The target was the DUF2218 domain-containing protein from Marinagarivorans algicola.

Target sequence: MMNYQKINQATAYVSSEKSGFLMAKLSRHFSHKIDVQYTEKATVMTFSIGVCKIFIEKNLLRIECASPSVDELKELMDVIKSHFDRFASKEGVTVTWS

Starting nanobody, numbered sequentially along the chain: QVQLQESGGGLVQAGGSLRLSCAASGNTFDIYIMGWYRQAPGKEREFVASIYRAGSTNYADSVKGRFTISRDNAKNTVYLQMNSLKPEDTAVYYCAVGDYSRGGIFGPDSYWGQGTQVTVSS

Here is the predicted structure of the unmutated complex.
Amino acid sequence: MMNYQKINQATAYVSSEKSGFLMAKLSRHFSHKIDVQYTEKATVMTFSIGVCKIFIEKNLLRIECASPSVDELKELMDVIKSHFDRFASKEGVTVTWS
Amino acid sequence: QVQLQESGGGLVQAGGSLRLSCAASGNTFDIYIMGWYRQAPGKEREFVASIYRAGSTNYADSVKGRFTISRDNAKNTVYLQMNSLKPEDTAVYYCAVGDYSRGGIFGPDSYWGQGTQVTVSS
Repeated sequence: MMNYQKINQATAYVSSEKSGFLMAKLSRHFSHKIDVQYTEKATVMTFSIGVCKIFIEKNLLRIECASPSVDELKELMDVIKSHFDRFASKEGVTVTWS
Repeated sequence: QVQLQESGGGLVQAGGSLRLSCAASGNTFDIYIMGWYRQAPGKEREFVASIYRAGSTNYADSVKGRFTISRDNAKNTVYLQMNSLKPEDTAVYYCAVGDYSRGGIFGPDSYWGQGTQVTVSS
């Protein structure tokens, strides 16, 4: 497989002993406004500007954002990062998009 | 639970400039897209400009090149710099804050200011 990013997608990886707690907290925060499909191992958050998926394996979170346009993706990435980083401030971890 | 306060409206001669401001207060953690709409007497409210939290902008065709939207996320404040004003720009200008729910960006769950009058005399 050629190593390229699909247009209008972004991915981040975060390691934390609180990964399950952080994923749950982020999902609950948005569940009042959008559709959230949540399980112990994954969440799918569907915004009008795109979709954020989070997958958890042990202490590793894989956060994926996808949007119909570049501007919408930048906005979704900012929304997810700003909320995650605030919720994870005590853990000393932040989202960095790769 | 967001309150919006517009300011900066007034009377100005055609060709002049005004700068509108709108500060959001209350539950500001979830302030996302911000924007401006306007409504002239006897007309429907129409879109003017919007700005994403991340900074990307969108403009109505009638104001492109004359109006500039900007924001200060630390102050939860959106600005509209209006240059080369025309009598047709006369309206009440409303600040809006939207979210990305299923109802659309500036849908039923949006917060709106009370409006500020802009009057452009010929």

All structures and binding effects described here were computed, and only experiments could confirm them.

The first variant, Asp99Asn + Tyr100Asp in CDR3, was predicted to bind much more weakly than the starting design, which served as the reference. Tyr100 had packed against the target's Phe47, Ile49 and Glu75 and hydrogen-bonded to Ser48 and Glu75, while Asp99 only grazed Lys33. No reliable pose emerged, perhaps because a short acid could not replace a ring in these partly hydrophobic surroundings.

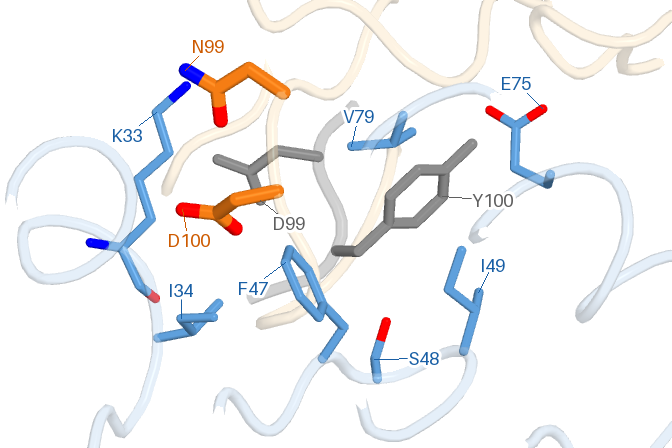
Asp99Asn + Tyr100Asp overlaid on the reference pose near target Lys33, Phe47 and Glu75, with old side chains gray, new ones orange and target residues blue. Here and below, any dashes link polar atoms that lie close in one sampled model; the text counts only contacts that most of the models share.

Asp99Glu + Arg102Ile also gave much weaker predicted binding, with no dependable pose. Isoleucine could not keep Arg102's salt bridge to the target's Asp35, although the longer acid at position 99 may have contributed too.

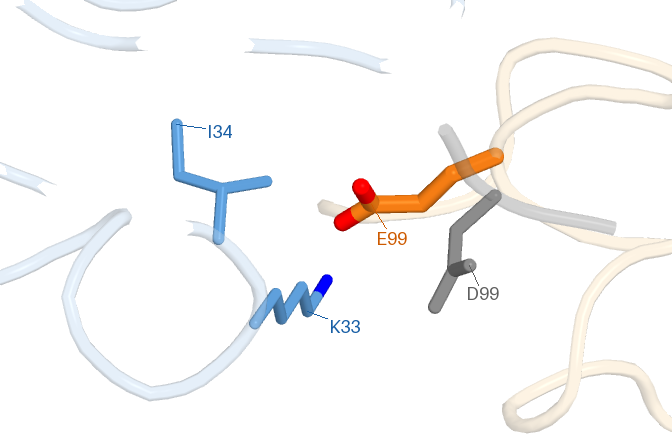
Asp99Glu overlaid near target Lys33 and Ile34.

With Tyr52Gly + Ala54Val in CDR2, the nanobody was predicted to bind more tightly. Glycine gave up tyrosine's packing on the target's Asp71 and Glu75. Valine kept alanine's contacts with Lys74 and Asp78 and its backbone hydrogen bond to Glu75, and added packing on Glu75. Removing the ring may have let the loop settle against this helix, though neither substitution was tested alone. This variant became the reference.

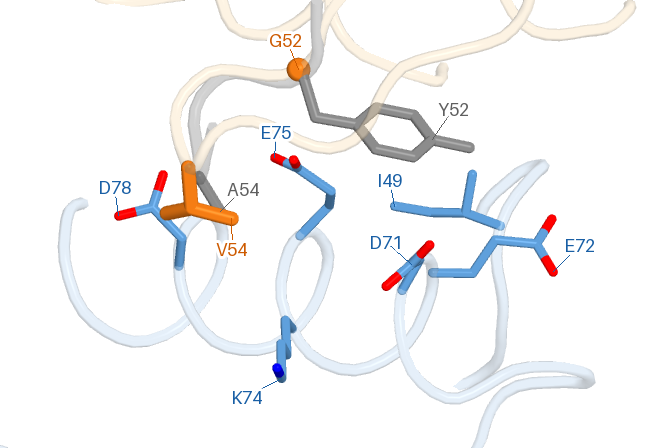
Tyr52Gly + Ala54Val beside target Asp71, Lys74, Glu75 and Asp78.

Tyr32Phe, in CDR1, was predicted to tighten binding further and was carried forward. The ring lost its hydrogen bonds to the target's Ser82 and His83, but still packed on Val79 and His83 and now reached Asp78. Those bonds may not have repaid the cost of taking a hydroxyl out of water.

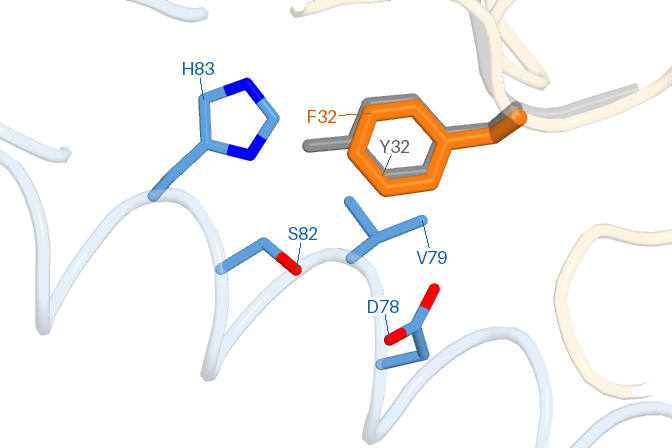
Tyr32Phe beside target Asp78, Val79, Ser82 and His83.

Predicted binding was much weaker for Phe29Leu + Phe32Thr + Val54Thr, which could not be placed reliably. Phe29 had rested on the target's His83 and Arg86, and Phe32 on Asp78, Val79 and His83. Losing both rings probably stripped away much of CDR1's packing, while threonine made the contact at position 54 more polar.

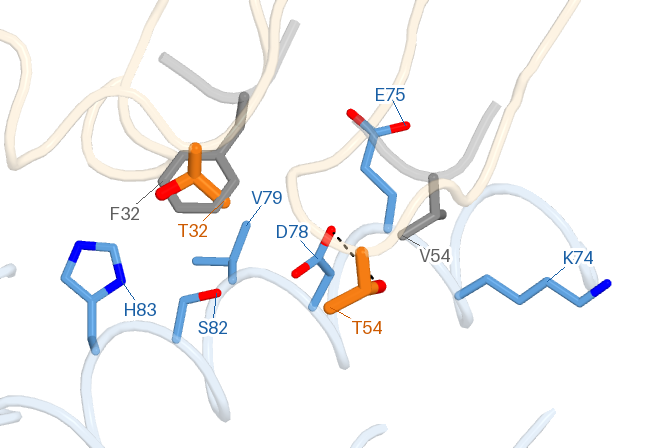
Phe32Thr and Val54Thr near target Glu75, Asp78, Val79 and His83.

The Gly52Ile + Arg53Gly + Gly104Ser variant was predicted to bind far more weakly and had no convincing pose. It removed Arg53's salt bridge to the target's Asp78 and put a branched side chain near Glu75, either of which could have unsettled CDR2. Gly104 had made no lasting contact.

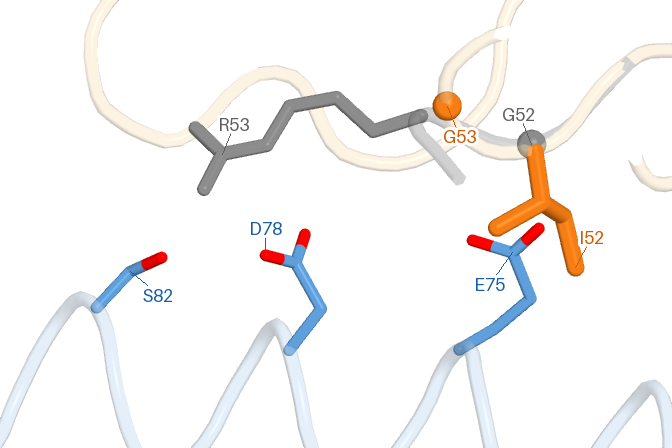
Gly52Ile and Arg53Gly overlaid near target Glu75, Asp78 and Ser82.

Phe32Leu + Val54Gly + Tyr100Arg likewise weakened predicted binding greatly, leaving the pose uncertain. All three original side chains had packed on the target helix carrying Glu75 and Val79, with Tyr100 also touching Ile49. Two smaller residues and a flexible, charged one probably covered this surface poorly.

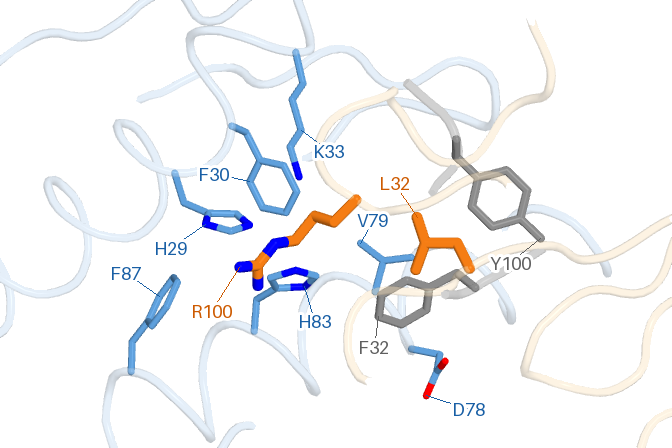
Phe32Leu and Tyr100Arg overlaid near target Phe30, Lys33, Val79 and His83.

For Tyr100Phe + Ser110Ala, the prediction was again much weaker binding without a reliable pose. Ser110 had no persistent target contact, and phenylalanine could in principle have kept Tyr100's packing and its backbone hydrogen bonds to the target's Ser48. The contacts therefore did not explain the loss.

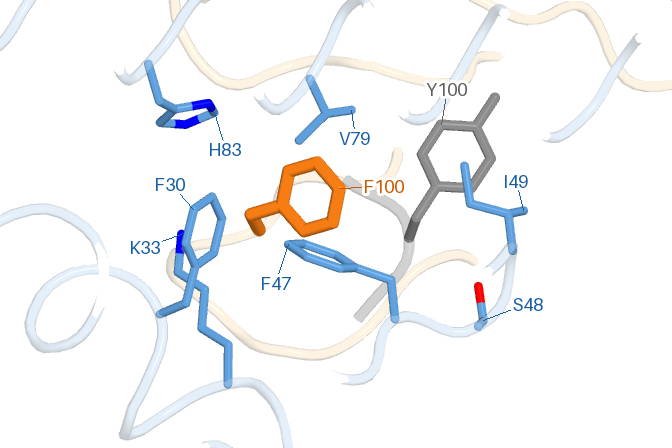
Tyr100Phe overlaid near target Phe30, Phe47, Ser48 and Ile49.

Tyr100Phe + Gly103Leu was also predicted to bind much more weakly, with no settled pose. Gly103 had not been in steady contact with the target, though leucine could have restricted the loop's shape. Two losses sharing Tyr100Phe suggested a role for the hydroxyl, without isolating it.

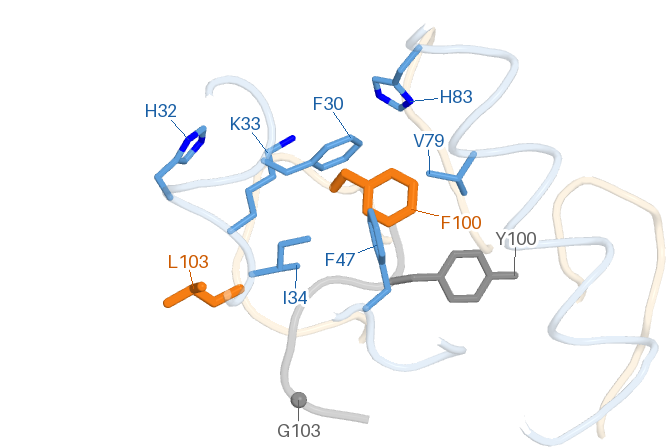
Tyr100Phe + Gly103Leu overlaid near target Phe30, Lys33 and Phe47.

Asn58Lys + Gly104Arg led to weaker predicted binding. Position 58 in CDR2 made no steady contact before or after, and the new Arg104 merely brushed the target's Ser48. Neither charge found a partner, but the contacts offered no clear cause for the decline.

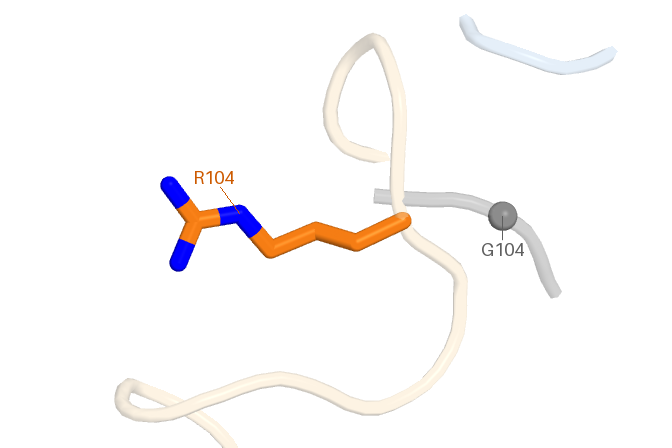
Gly104Arg, with no target residue close enough to be drawn.

The Phe32Met + Ser56Lys variant was predicted to bind far more weakly. Methionine kept packing on the target's Val79 and His83 but lost Asp78. In CDR2, lysine gave up Ser56's side-chain hydrogen bonds to Glu75 and the Asp71 backbone. It lay against Asp71, Glu72 and Glu75 without forming a salt bridge, so opposite charge apparently did not make up for a poorer fit.

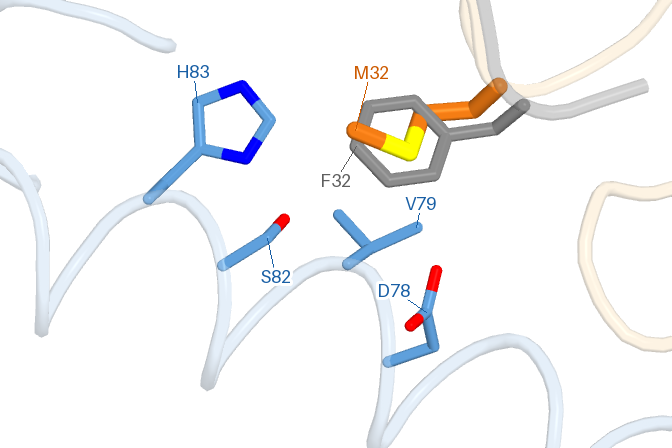
Phe32Met beside target Asp78, Val79, Ser82 and His83.

Val54Ala + Gly104Arg + Ile105Arg was predicted to bind more tightly and became the reference. The restored alanine lost contact with the target's Lys74 but held on to Glu75 and Asp78. Arg104 lightly touched Ile49, Asp71 and Glu72, while Arg105 made no steady contact. Elsewhere, the nanobody's Phe32 traded Asp78 and His83 for Ile49 and Glu75, and its Asp99 gained packing on Lys33 as its Asp30 lost a salt bridge there. Positive charge near the acidic helix may have helped, but Gly104Arg had also appeared in a weaker variant, and no single substitution could take the credit.

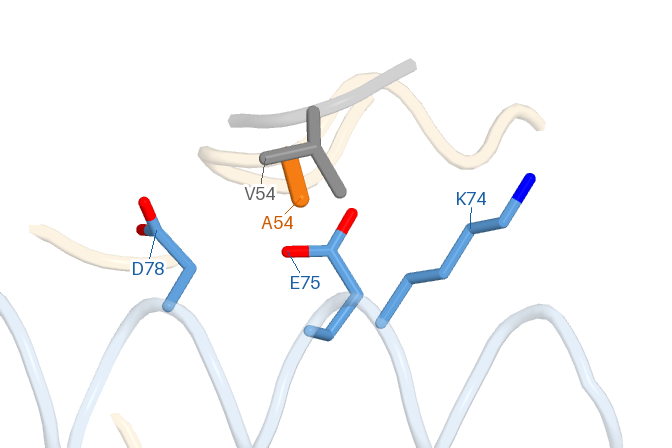
Val54Ala beside target Lys74, Glu75 and Asp78.

Gly55Arg + Ser56Glu made predicted binding much weaker and left no trustworthy pose. Both positions had hydrogen-bonded to the target's Glu75 through their backbones, and Ser56 also through its side chain. Glutamate probably faced repulsion from Asp71 and Glu75, while replacing glycine may have strained the turn.

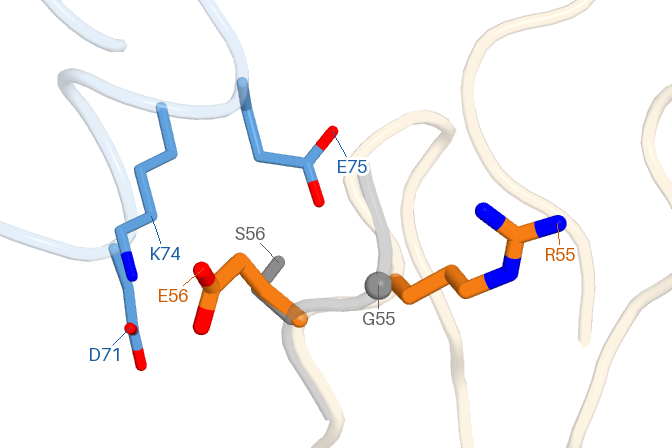
Gly55Arg + Ser56Glu overlaid near target Asp71, Lys74 and Glu75.

On its own, Gly52Thr was predicted to weaken binding greatly. Threonine packed on and hydrogen-bonded to the target's Glu75, which glycine had scarcely reached. However, the nanobody's Arg53 and Gly55 lost their backbone bonds to Glu75, and Ser56 lost its packing on Asp71. Since tyrosine had been tolerated here, branching close to the backbone may have mattered more than size.

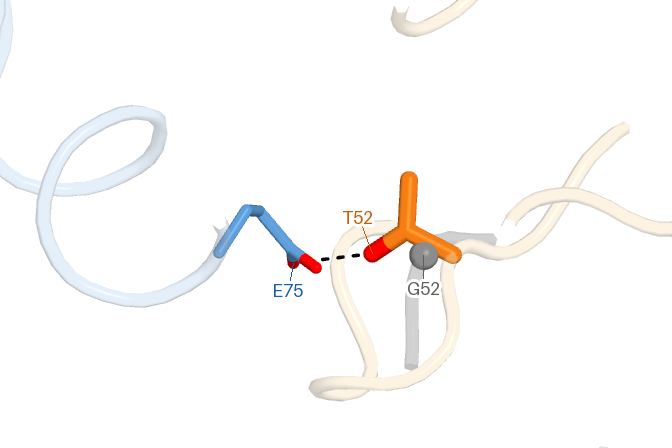
Gly52Thr beside target Glu75.

Much weaker binding was predicted for Arg53Gly as well. The salt bridge and packing with the target's Asp78 disappeared, and the pose shifted so that the backbone of nanobody residues 53 to 56 bonded to Asp78. In CDR1, Phe29 lost its packing on the target's His83, and Asp30 its hydrogen bonds to His29 and His83. The arginine thus seemed to hold both loops in register.

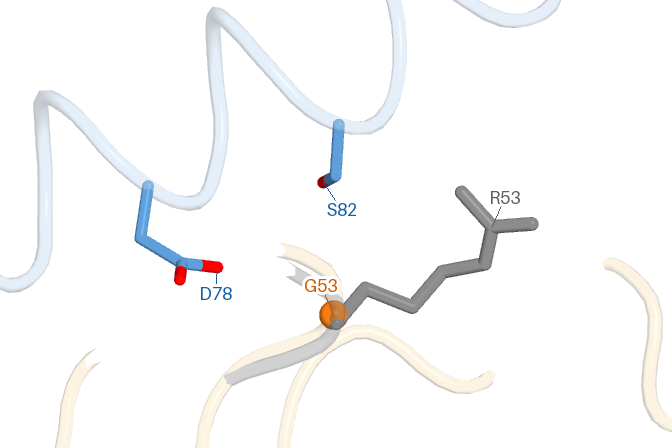
Arg53Gly near target Asp78 and Ser82, with the earlier nanobody laid onto the new pose.

The Asp99Asn variant was predicted to bind more weakly. In the reference, Asp99 packed on the target's Lys33 and formed a salt bridge with it, whereas asparagine hardly touched it. The two side chains are similar in size, so the lost charge was the likely cause.

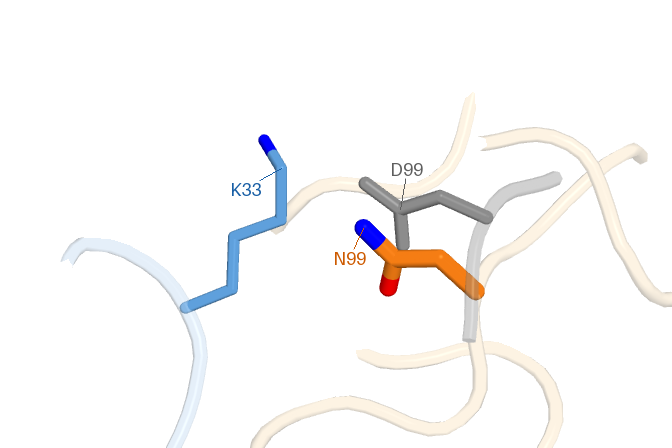
Asp99Asn beside target Lys33.

The best design overall carried Tyr32Phe + Tyr52Gly + Gly104Arg + Ile105Arg, with position 54 back to alanine. It had a confidently modelled interface and was predicted to bind much more tightly than the starting nanobody.

Final sequence: QVQLQESGGGLVQAGGSLRLSCAASGNTFDIFIMGWYRQAPGKEREFVASIGRAGSTNYADSVKGRFTISRDNAKNTVYLQMNSLKPEDTAVYYCAVGDYSRGRRFGPDSYWGQGTQVTVSS

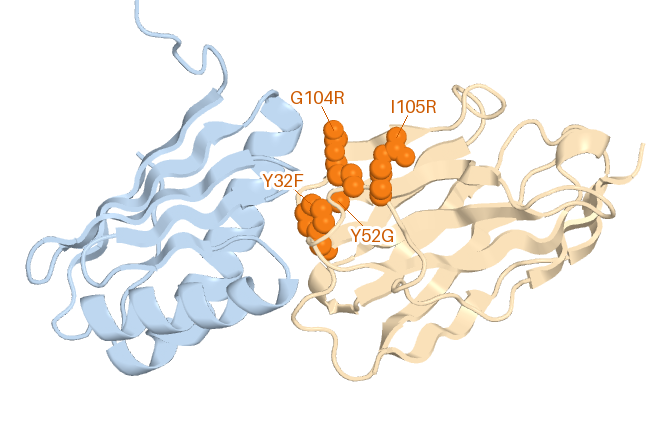
The final complex, with the target pale blue, the nanobody pale orange and side chains that differ from the start as orange spheres.

Against the target's acidic helix, the predictions favored a compact CDR2: glycine at 52, alanine or valine at 54, and Gly55 and Ser56 bonding to Glu75. They also favored two salt bridges, from the nanobody's Arg53 to Asp78 and from its Asp99 to Lys33. Arginines at 104 and 105 were compatible with tighter predicted binding, but their own contribution remained unresolved.

Aromatic residues carried much of the remaining modelled interface. The nanobody's Phe29 lay on His29, His83, Arg86 and Phe87, with neighboring Asp30 bonding to both histidines. Phenylalanine was preferred to tyrosine at 32, where it covered the target's Ile49, Glu75 and Val79. Tyr100 ended up against the target's Phe30, Lys33, Phe47 and His83, hydrogen-bonded to His29.

The predictions most directly disfavored threonine at 52, glycine at 53 and asparagine at 99. Nonaromatic residues at 29 or 32, long charged residues at 56 and every replacement tried for Tyr100 also fared badly, though always alongside other substitutions.